# An antibody Fv against a helical face of FlgN

The antibody covered an almost entirely helical patch of the flagellar protein FlgN, where alanines, prolines and a phenylalanine lay beside glutamines and acidic side chains.

Target sequence: MAELERVLGAMNQINDRMLIAVRMVGEERNRQILTLRHDFATETGNLIGLLPGEKRLAARPQVFTEFQDRLAVIRRMLASHQSKWTIDDINRRRSEYLDSTRAVHGSIAEYLSWARKALRVH

Starting Fv: VH: QVQLVQSGAEVKKPGASVKVSCKASGYTFTNHHIHWVRQAPGQGLEWMGYIFPGSGYTKYAQNFQDRVTMTRDTSISTAYMELSRLRSDDTAVYYCARFAFYSISSGGKSYWGQGTTVTVSS VL: DIVMSQSPSSLSASVGDRVTITCKSSQSLYLEVFERNALAWYQQKPGKSPKLLIYWASRRGSGVPDRFSGSGSGTDFTLTISSLQPEDFATYYCQQSNDAFTFGQGTKLEIK

Predicted starting complex, target first:
């Protein structure tokens, strides 16, 4: 459980950092976006690997299933967003990118808030 | 497509044990609980318990706590239910099931094996 | 621990009728983390495995017709079939999943 909570916390921090980074301009923004996309994918992989072994979730089938299904939803949303928004597209259509980023990363924030509460509530 | 295939019919004498198998396919076996439910002739559905294959965690219905053992073999994606000290009133169809209705975020489906008839007679 | 009681045990009705089946639990089925009630309804025909109709008290399962609806909260729940079709004559079960996964005793719906 401690590692699961660490991973969710890291995902939350990376998500918050993305919302800051997208307001930057130039090559520093590009580096930050790519780094944060990579870091989030890494922690998402860690999360997926931890879930099958977590006994507290195994004892709570409803929570476990919702954890997995909500995660699948935000993964699909994020993949679609990242596929649409290459660096060139971001440069050309910055206002649209910012709106899309707020929507996607807002949904991710909602998931992470729910997930952390669900682990603490019986 | 998700499929649960059970072992064949069994005839047992009182006092014996029976072990029913449930082979899963079409999904990640270690990620979803397998439930066991029985139904005596002309009677209603009776929940027996579940196993979470990822960790081996089990929960049993109180009526079966001292007689049932649920196990799994993750290498062949198969769950098992063993009922000991059989009585004539254990004559029933035994189902394995995966309940997916726990999730709010995905569509409501449940998946059931074809059932295994166990007859206990002297 | 949670006892589920269905009413009625059997029911005769005609095609086109509106049918109501009730289910009562000995304890509240409300799960705070989901803000929902952990109650499902199943349909079972002879020789077949059960089919999910309703989950979380009021959500229709995949492929379930609109004429099936669920309602209720806490300890009192209702399955309604708004206009019976010939294929709806079956046995219906509620199931709680708040603690363990106990079923009601069933309601047999027969053609009049």

All structures and effects on binding were computed from predicted complexes, and none was measured. Numbering runs sequentially along each chain, without an antibody numbering scheme.

At the start, the first two heavy-chain loops lay over FlgN Pro52, Ala58, Ala59, Pro61 and Phe64, and the third reached Glu66 and Asp69. The light chain gathered around FlgN Gln62. Each candidate was built on the current lead, initially this Fv, and compared with it.

## Around FlgN Pro61 and Glu66

The first candidate put valine in place of heavy-chain Ile104, which had touched FlgN Glu66 and bonded to it through its backbone, and arginine in place of light-chain Phe101, which had rested on Pro61. The predicted binding verdict was unfavorable. No reliable pose emerged, so a penalty for placing charge against proline was only a guess.

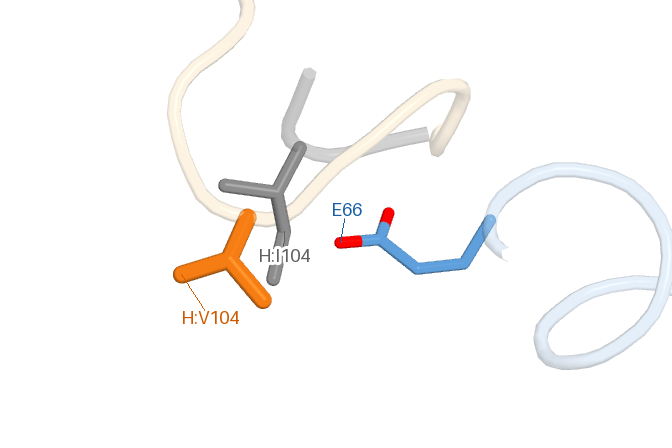
Valine (orange) in place of heavy-chain Ile104 (gray), with FlgN Glu66 (blue). Throughout, dashed lines are the polar contacts of just the one model drawn; the text counts only contacts that most of the models share.

Next came phenylalanine in place of heavy-chain His33 and isoleucine in place of light-chain Val33. The histidine had lain against FlgN Ala58, Pro61 and Phe64, hydrogen-bonding to the Ala58 backbone, while the valine had touched Ala118. The pair was modelled as affinity-enhancing and became the current lead. Phenylalanine kept the packing, heavy-chain Tyr50 took over the Ala58 bond, and isoleucine extended to FlgN Trp114 and Lys117. Fuller nonpolar contact at either site may have outweighed the loss of heavy-chain Asn31's bond to FlgN Gln68.

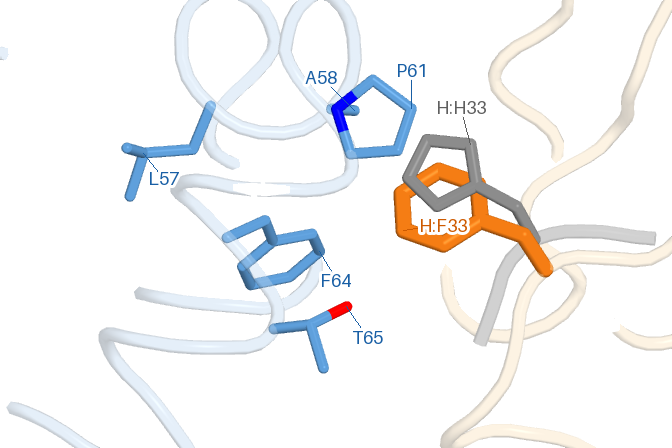
Phenylalanine in place of heavy-chain His33, with FlgN Ala58, Pro61 and Phe64.

Isoleucine in place of heavy-chain Tyr102, which had covered FlgN Pro61, Gln62 and Thr65, came with asparagine in place of light-chain Phe34, which had covered Gln62, Val63 and Glu66. For predicted binding this was neutral, and the lead stayed. Both side chains touched less, but asparagine bonded to the Gln62 backbone. Heavy-chain gains near FlgN Pro52 perhaps offset bonds lost at Glu66 and Asp69.

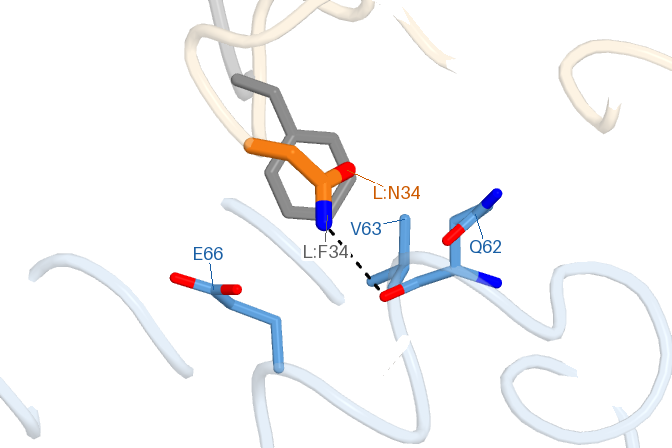
Asparagine in place of light-chain Phe34, with FlgN Gln62, Val63 and Glu66.

## The second heavy-chain loop and its neighbors

Heavy-chain Tyr50 had touched FlgN Pro61 and bonded to the Ala58 and Ala59 backbone, while heavy-chain Ser106 had bonded to Asp69. With isoleucine in place of Tyr50 and glutamate in place of Ser106, the computed verdict was strongly unfavorable. The complex could not be placed confidently. Isoleucine lacks the bonding hydroxyl and glutamate could repel Asp69, so either might have been responsible.

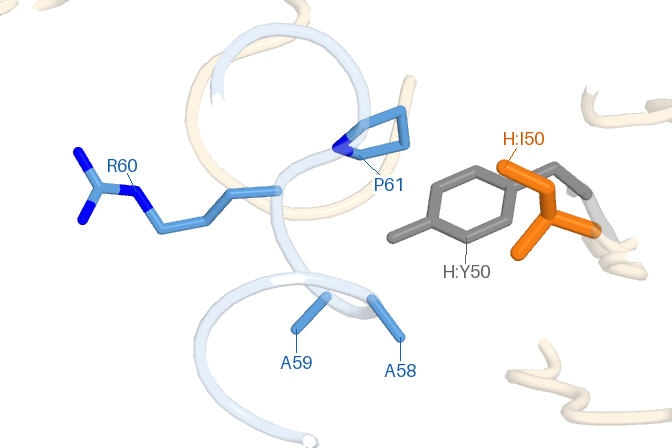
Isoleucine in place of heavy-chain Tyr50, with FlgN Ala58, Ala59 and Pro61.

Glutamine in place of heavy-chain Ser55, which had bonded to the FlgN Pro52 backbone, accompanied tyrosine in place of light-chain Phe101, the ring on Pro61. The prediction marked them as sharply affinity-reducing. Crowding by either larger side chain was plausible, but there was no dependable pose to check.

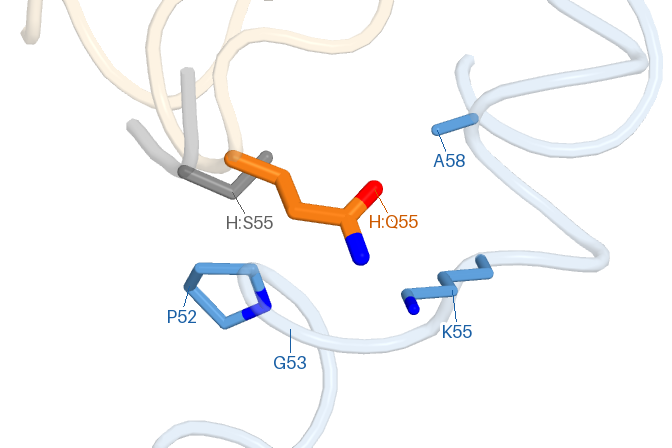
Glutamine in place of heavy-chain Ser55, with FlgN Pro52, Gly53 and Lys55.

Another candidate had arginine in place of heavy-chain Gly54, which had grazed FlgN Pro52, and glycine in place of heavy-chain Ser103, which had touched Thr65 and bonded to Glu66 and Asp69. For modelled binding, this was detrimental. Arginine settled on Pro52 as heavy-chain Phe52 left it, and glycine scarcely reached the acidic pair. Losing the serine hydroxyl probably contributed, along with the loss of heavy-chain Ser106's bond to Asp69.

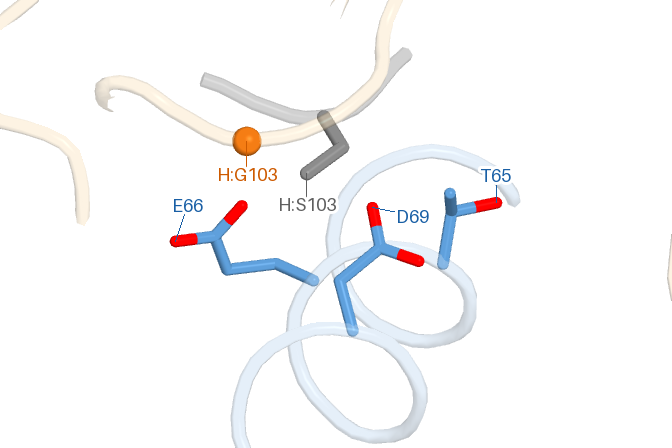
Glycine in place of heavy-chain Ser103, with FlgN Thr65, Glu66 and Asp69.

Heavy-chain Lys59 had made no persistent target contact, whereas light-chain Ser97 had held FlgN Gln62 through both backbone and side chain. For tyrosine in place of Lys59 and threonine in place of Ser97, the predicted verdict was unfavorable. Tyrosine found no lasting partner, and threonine kept only the side-chain bond, perhaps because its branching shifted the loop.

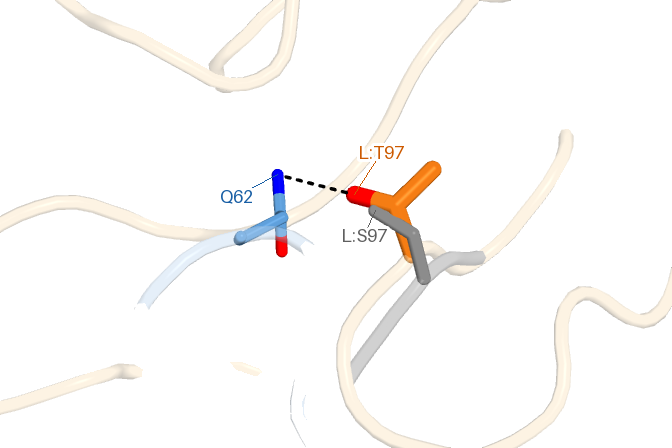
Threonine in place of light-chain Ser97, with FlgN Gln62.

Leucine in place of heavy-chain Phe52, which had bridged FlgN Pro52 and Phe64, was paired with methionine in place of heavy-chain Tyr57, which had spanned Lys55, Ala58 and Ala59. Together they were computed to be affinity-reducing. Leucine traded Pro52 for Ala58, and methionine retained only Ala58. A flexible chain seemed to cover this stretch of helix less well than a flat ring.

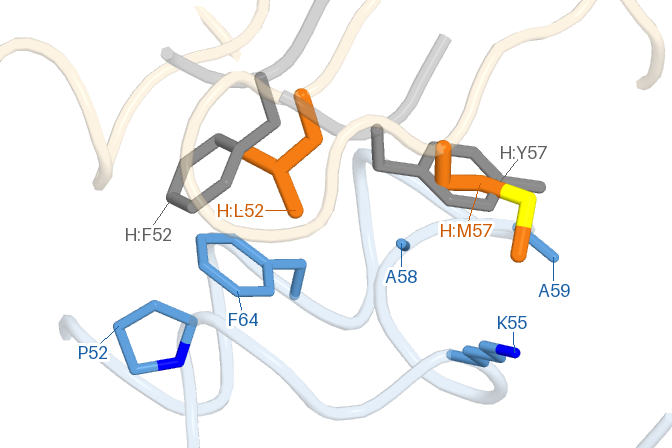
Methionine and leucine in place of heavy-chain Tyr57 and Phe52, with FlgN Pro52, Lys55, Ala58, Ala59 and Phe64.

## Along the helices from FlgN Pro52 to Asp69

Valine then went in place of heavy-chain Tyr57, over FlgN Lys55 and the alanines, with glutamine in place of heavy-chain Tyr102, over Pro61, Gln62 and Thr65. For expected binding, the combination was highly detrimental. Valine reached only Ala58 and glutamine only Thr65, suggesting that packing had thinned at both sites with nothing to replace it.

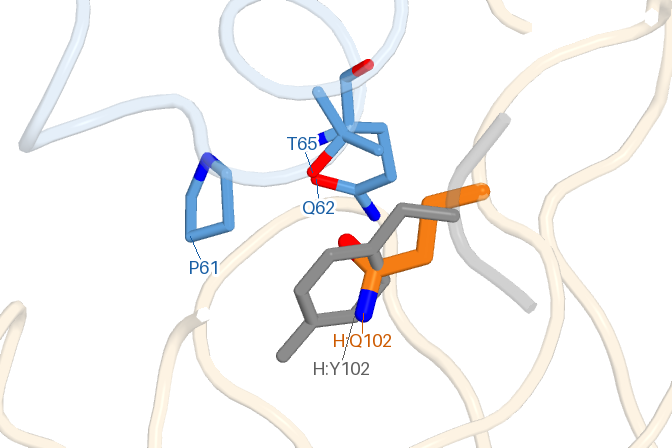
Glutamine in place of heavy-chain Tyr102, with FlgN Pro61, Gln62 and Thr65.

The next candidate put tryptophan in place of heavy-chain Ser55, the partner of the FlgN Pro52 backbone, and glutamine in place of heavy-chain Ser103, the partner of Glu66 and Asp69. The modelled verdict was strongly unfavorable. Tryptophan kept the backbone bond and spread over Pro52, Gly53, Lys55 and Ala58, but heavy-chain Tyr57 lost Lys55. Neither glutamine nor heavy-chain Ser106 bonded to the acidic pair, and the added packing apparently could not compensate.

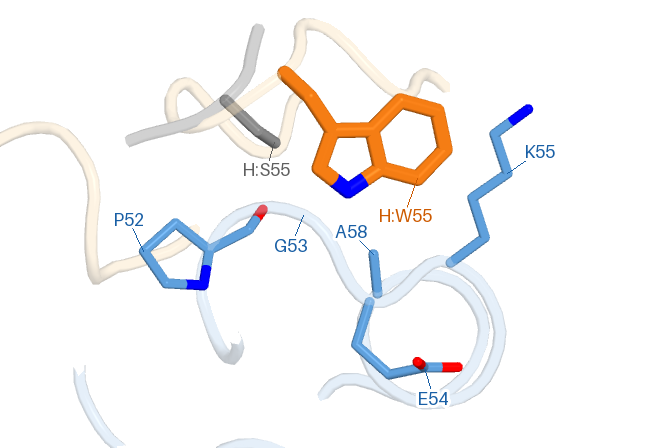
Tryptophan in place of heavy-chain Ser55, with FlgN Pro52, Gly53, Lys55 and Ala58.

Tyrosine in place of heavy-chain Ser103, at the same acidic pair, came with valine in place of light-chain Phe101, on FlgN Pro61. These mutations were predicted to be severely affinity-reducing. Tyrosine touched only Thr65, and valine was seemingly too short to hold Pro61. Heavy-chain Ser105 picked up Asp69, but its neighbors Ile104 and Ser106 lost their hydrogen bonds.

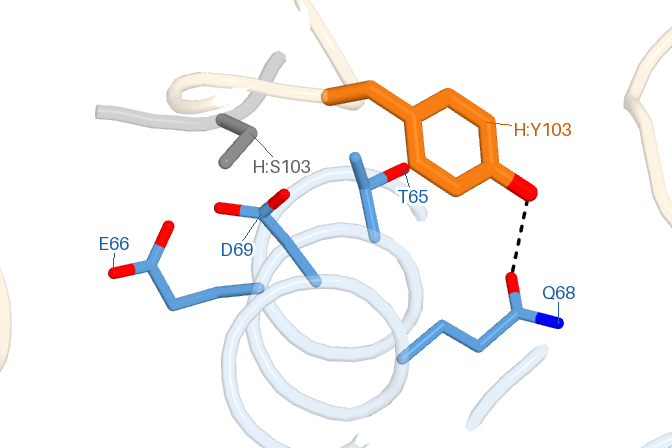
Tyrosine in place of heavy-chain Ser103, with FlgN Thr65, Glu66 and Asp69.

Methionine in place of heavy-chain Phe33, which had sat among FlgN Ala58, Pro61 and Phe64, accompanied leucine in place of light-chain Ser97, which had bonded to Gln62. For computed binding, the pair was detrimental. Methionine kept the same neighbors, while leucine kept only the backbone bond. The missing hydroxyl or the loss of a rigid ring may have cost more than new light-chain contacts with Gln62 returned.

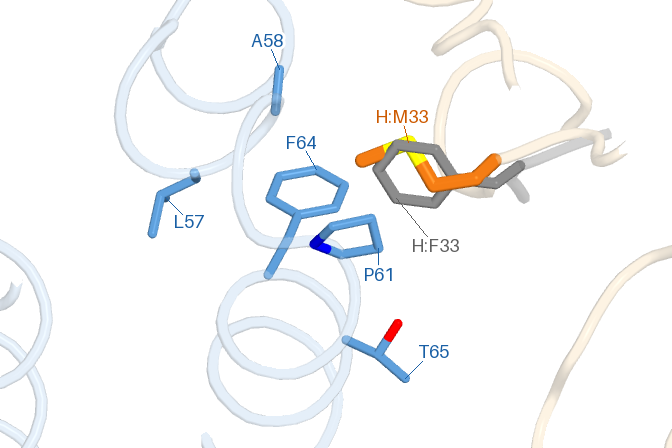
Methionine in place of heavy-chain Phe33, with FlgN Ala58, Pro61 and Phe64.

## The first light-chain loop and third heavy-chain loop

Leucine went in place of both heavy-chain Phe52, on FlgN Pro52 and Phe64, and light-chain Phe34, on Gln62, Val63 and Glu66. The predicted verdict was favorable, and this became the current lead. Both leucines kept those partners. Light-chain Arg36 gained a salt bridge to FlgN Glu66, and light-chain Ile33 a backbone bond to Trp114, although heavy-chain Ile104 and Ser106 lost their bonds. The smaller light-chain residue may have let its loop settle closer. Heavy-chain Leu52 had also appeared in a poorer candidate, so its own effect remained unresolved.

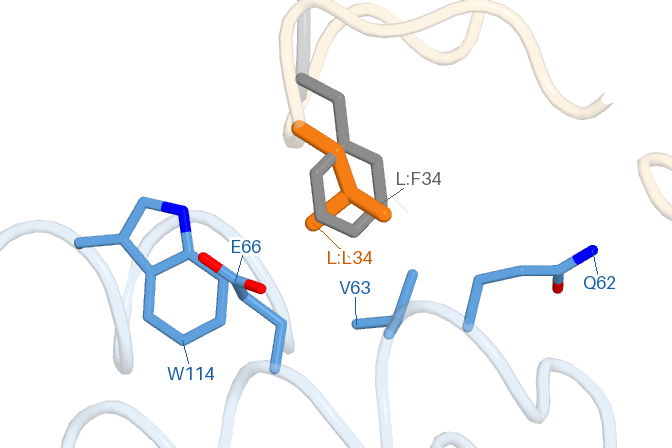
Leucine in place of light-chain Phe34, with FlgN Gln62, Val63, Glu66 and Trp114.

Aspartate was then put in place of both heavy-chain Tyr102, on FlgN Pro61, Gln62 and Thr65, and light-chain Ile33, on Trp114, Lys117 and Ala118. The candidate was modelled as affinity-reducing. Heavy-chain Asp102 only brushed the target, and light-chain Asp33 left its patch for a salt bridge with FlgN Arg60. That bridge probably did not repay the lost nonpolar contact.

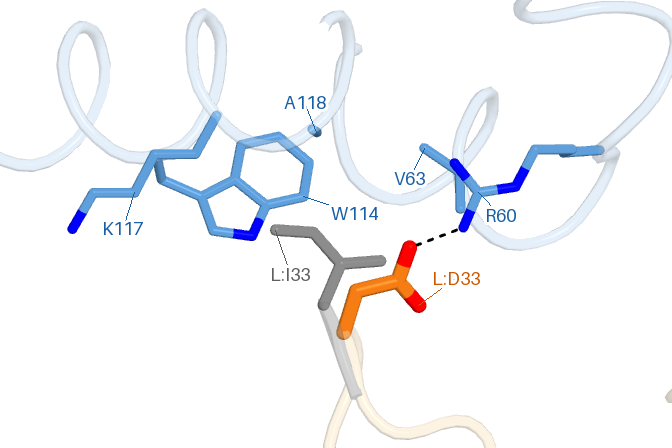
Aspartate in place of light-chain Ile33, with FlgN Arg60, Trp114, Lys117 and Ala118.

Serine in place of heavy-chain Tyr102, still over FlgN Pro61, Gln62 and Thr65, came with lysine in place of heavy-chain Ser105, which had just reached Asp69. For predicted binding, this was beneficial, and both mutations entered the current lead. The new serine bonded to Asp69, while heavy-chain Ser103 bonded to Glu66 and heavy-chain Asn31 regained Gln68. Removing the ring may have let the loop reseat. Lysine made no stable contact, though its charge might have suited the acidic surroundings.

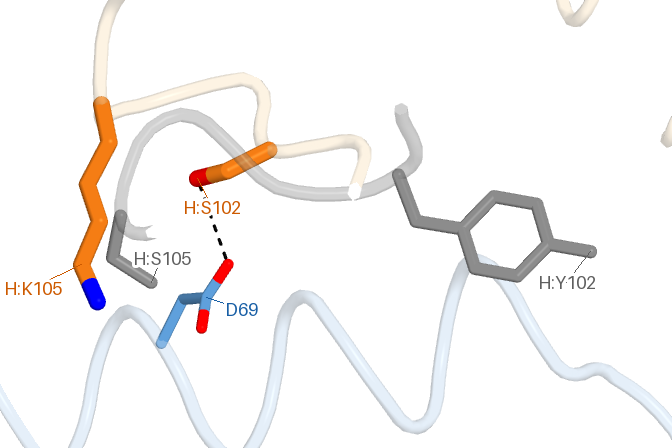
Serine and lysine in place of heavy-chain Tyr102 and Ser105, with FlgN Asp69 and the previous binder overlaid on the new pose.

Glycine in place of heavy-chain Tyr50, which had held FlgN Ala58, Ala59 and Pro61, was combined with histidine in place of heavy-chain Ser103, which had bonded to Glu66. The computed verdict was strongly unfavorable. Histidine kept that bond, but glycine made no steady contact, and heavy-chain Phe33, Leu52 and Tyr57 all lost some packing. This suggested that the tyrosine had also braced its neighbors.

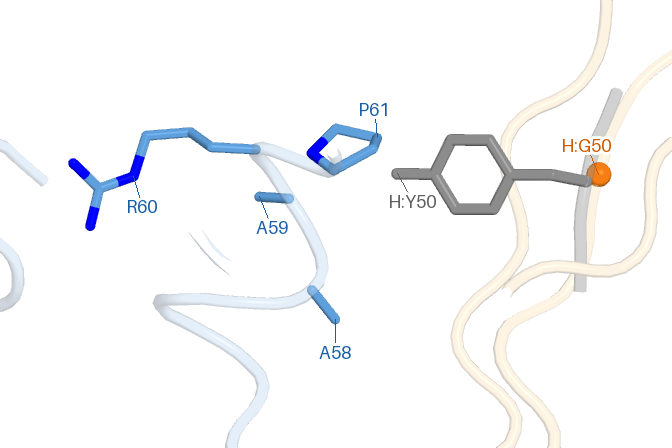
Glycine in place of heavy-chain Tyr50, with FlgN Ala58, Ala59 and Pro61.

## The whole interface

The best design carried heavy-chain Phe33, Leu52, Ser102 and Lys105 with light-chain Ile33 and Leu34. It ranked far above the start in predicted binding, and its interface was modelled with confidence.

Final Fv: VH: QVQLVQSGAEVKKPGASVKVSCKASGYTFTNHFIHWVRQAPGQGLEWMGYILPGSGYTKYAQNFQDRVTMTRDTSISTAYMELSRLRSDDTAVYYCARFAFSSIKSGGKSYWGQGTTVTVSS VL: DIVMSQSPSSLSASVGDRVTITCKSSQSLYLEILERNALAWYQQKPGKSPKLLIYWASRRGSGVPDRFSGSGSGTDFTLTISSLQPEDFATYYCQQSNDAFTFGQGTKLEIK

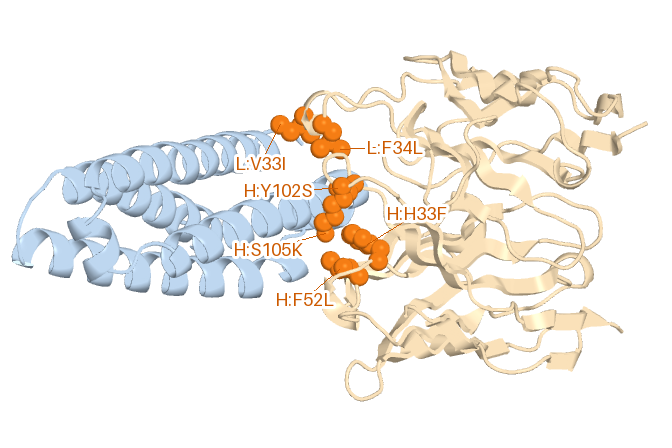
The final complex, with FlgN pale blue, the Fv pale orange and side chains that differ from the start as orange spheres.

Because mutations came in pairs, preferences at single positions remained inferences. Over FlgN Ala58, Ala59, Pro61 and Phe64, the predictions favored aromatic cover from heavy-chain Phe33, Tyr50 and Tyr57 and light-chain Phe101, with Tyr50 also bonding to the target backbone. They favored aliphatic residues at light-chain positions 33 and 34, against FlgN Val63, Trp114 and Ala118. For polar contacts they favored serine: heavy-chain 55 at the FlgN Pro52 backbone, heavy-chain 102 and 103 at Asp69 and Glu66, and light-chain 97 at Gln62.

The predictions disfavored candidates that replaced those aromatic residues, enlarged heavy-chain Ser55 or light-chain Ser97, or changed heavy-chain Ser103. They also disfavored those that added carboxylates near FlgN's acidic pair or its Trp114 patch.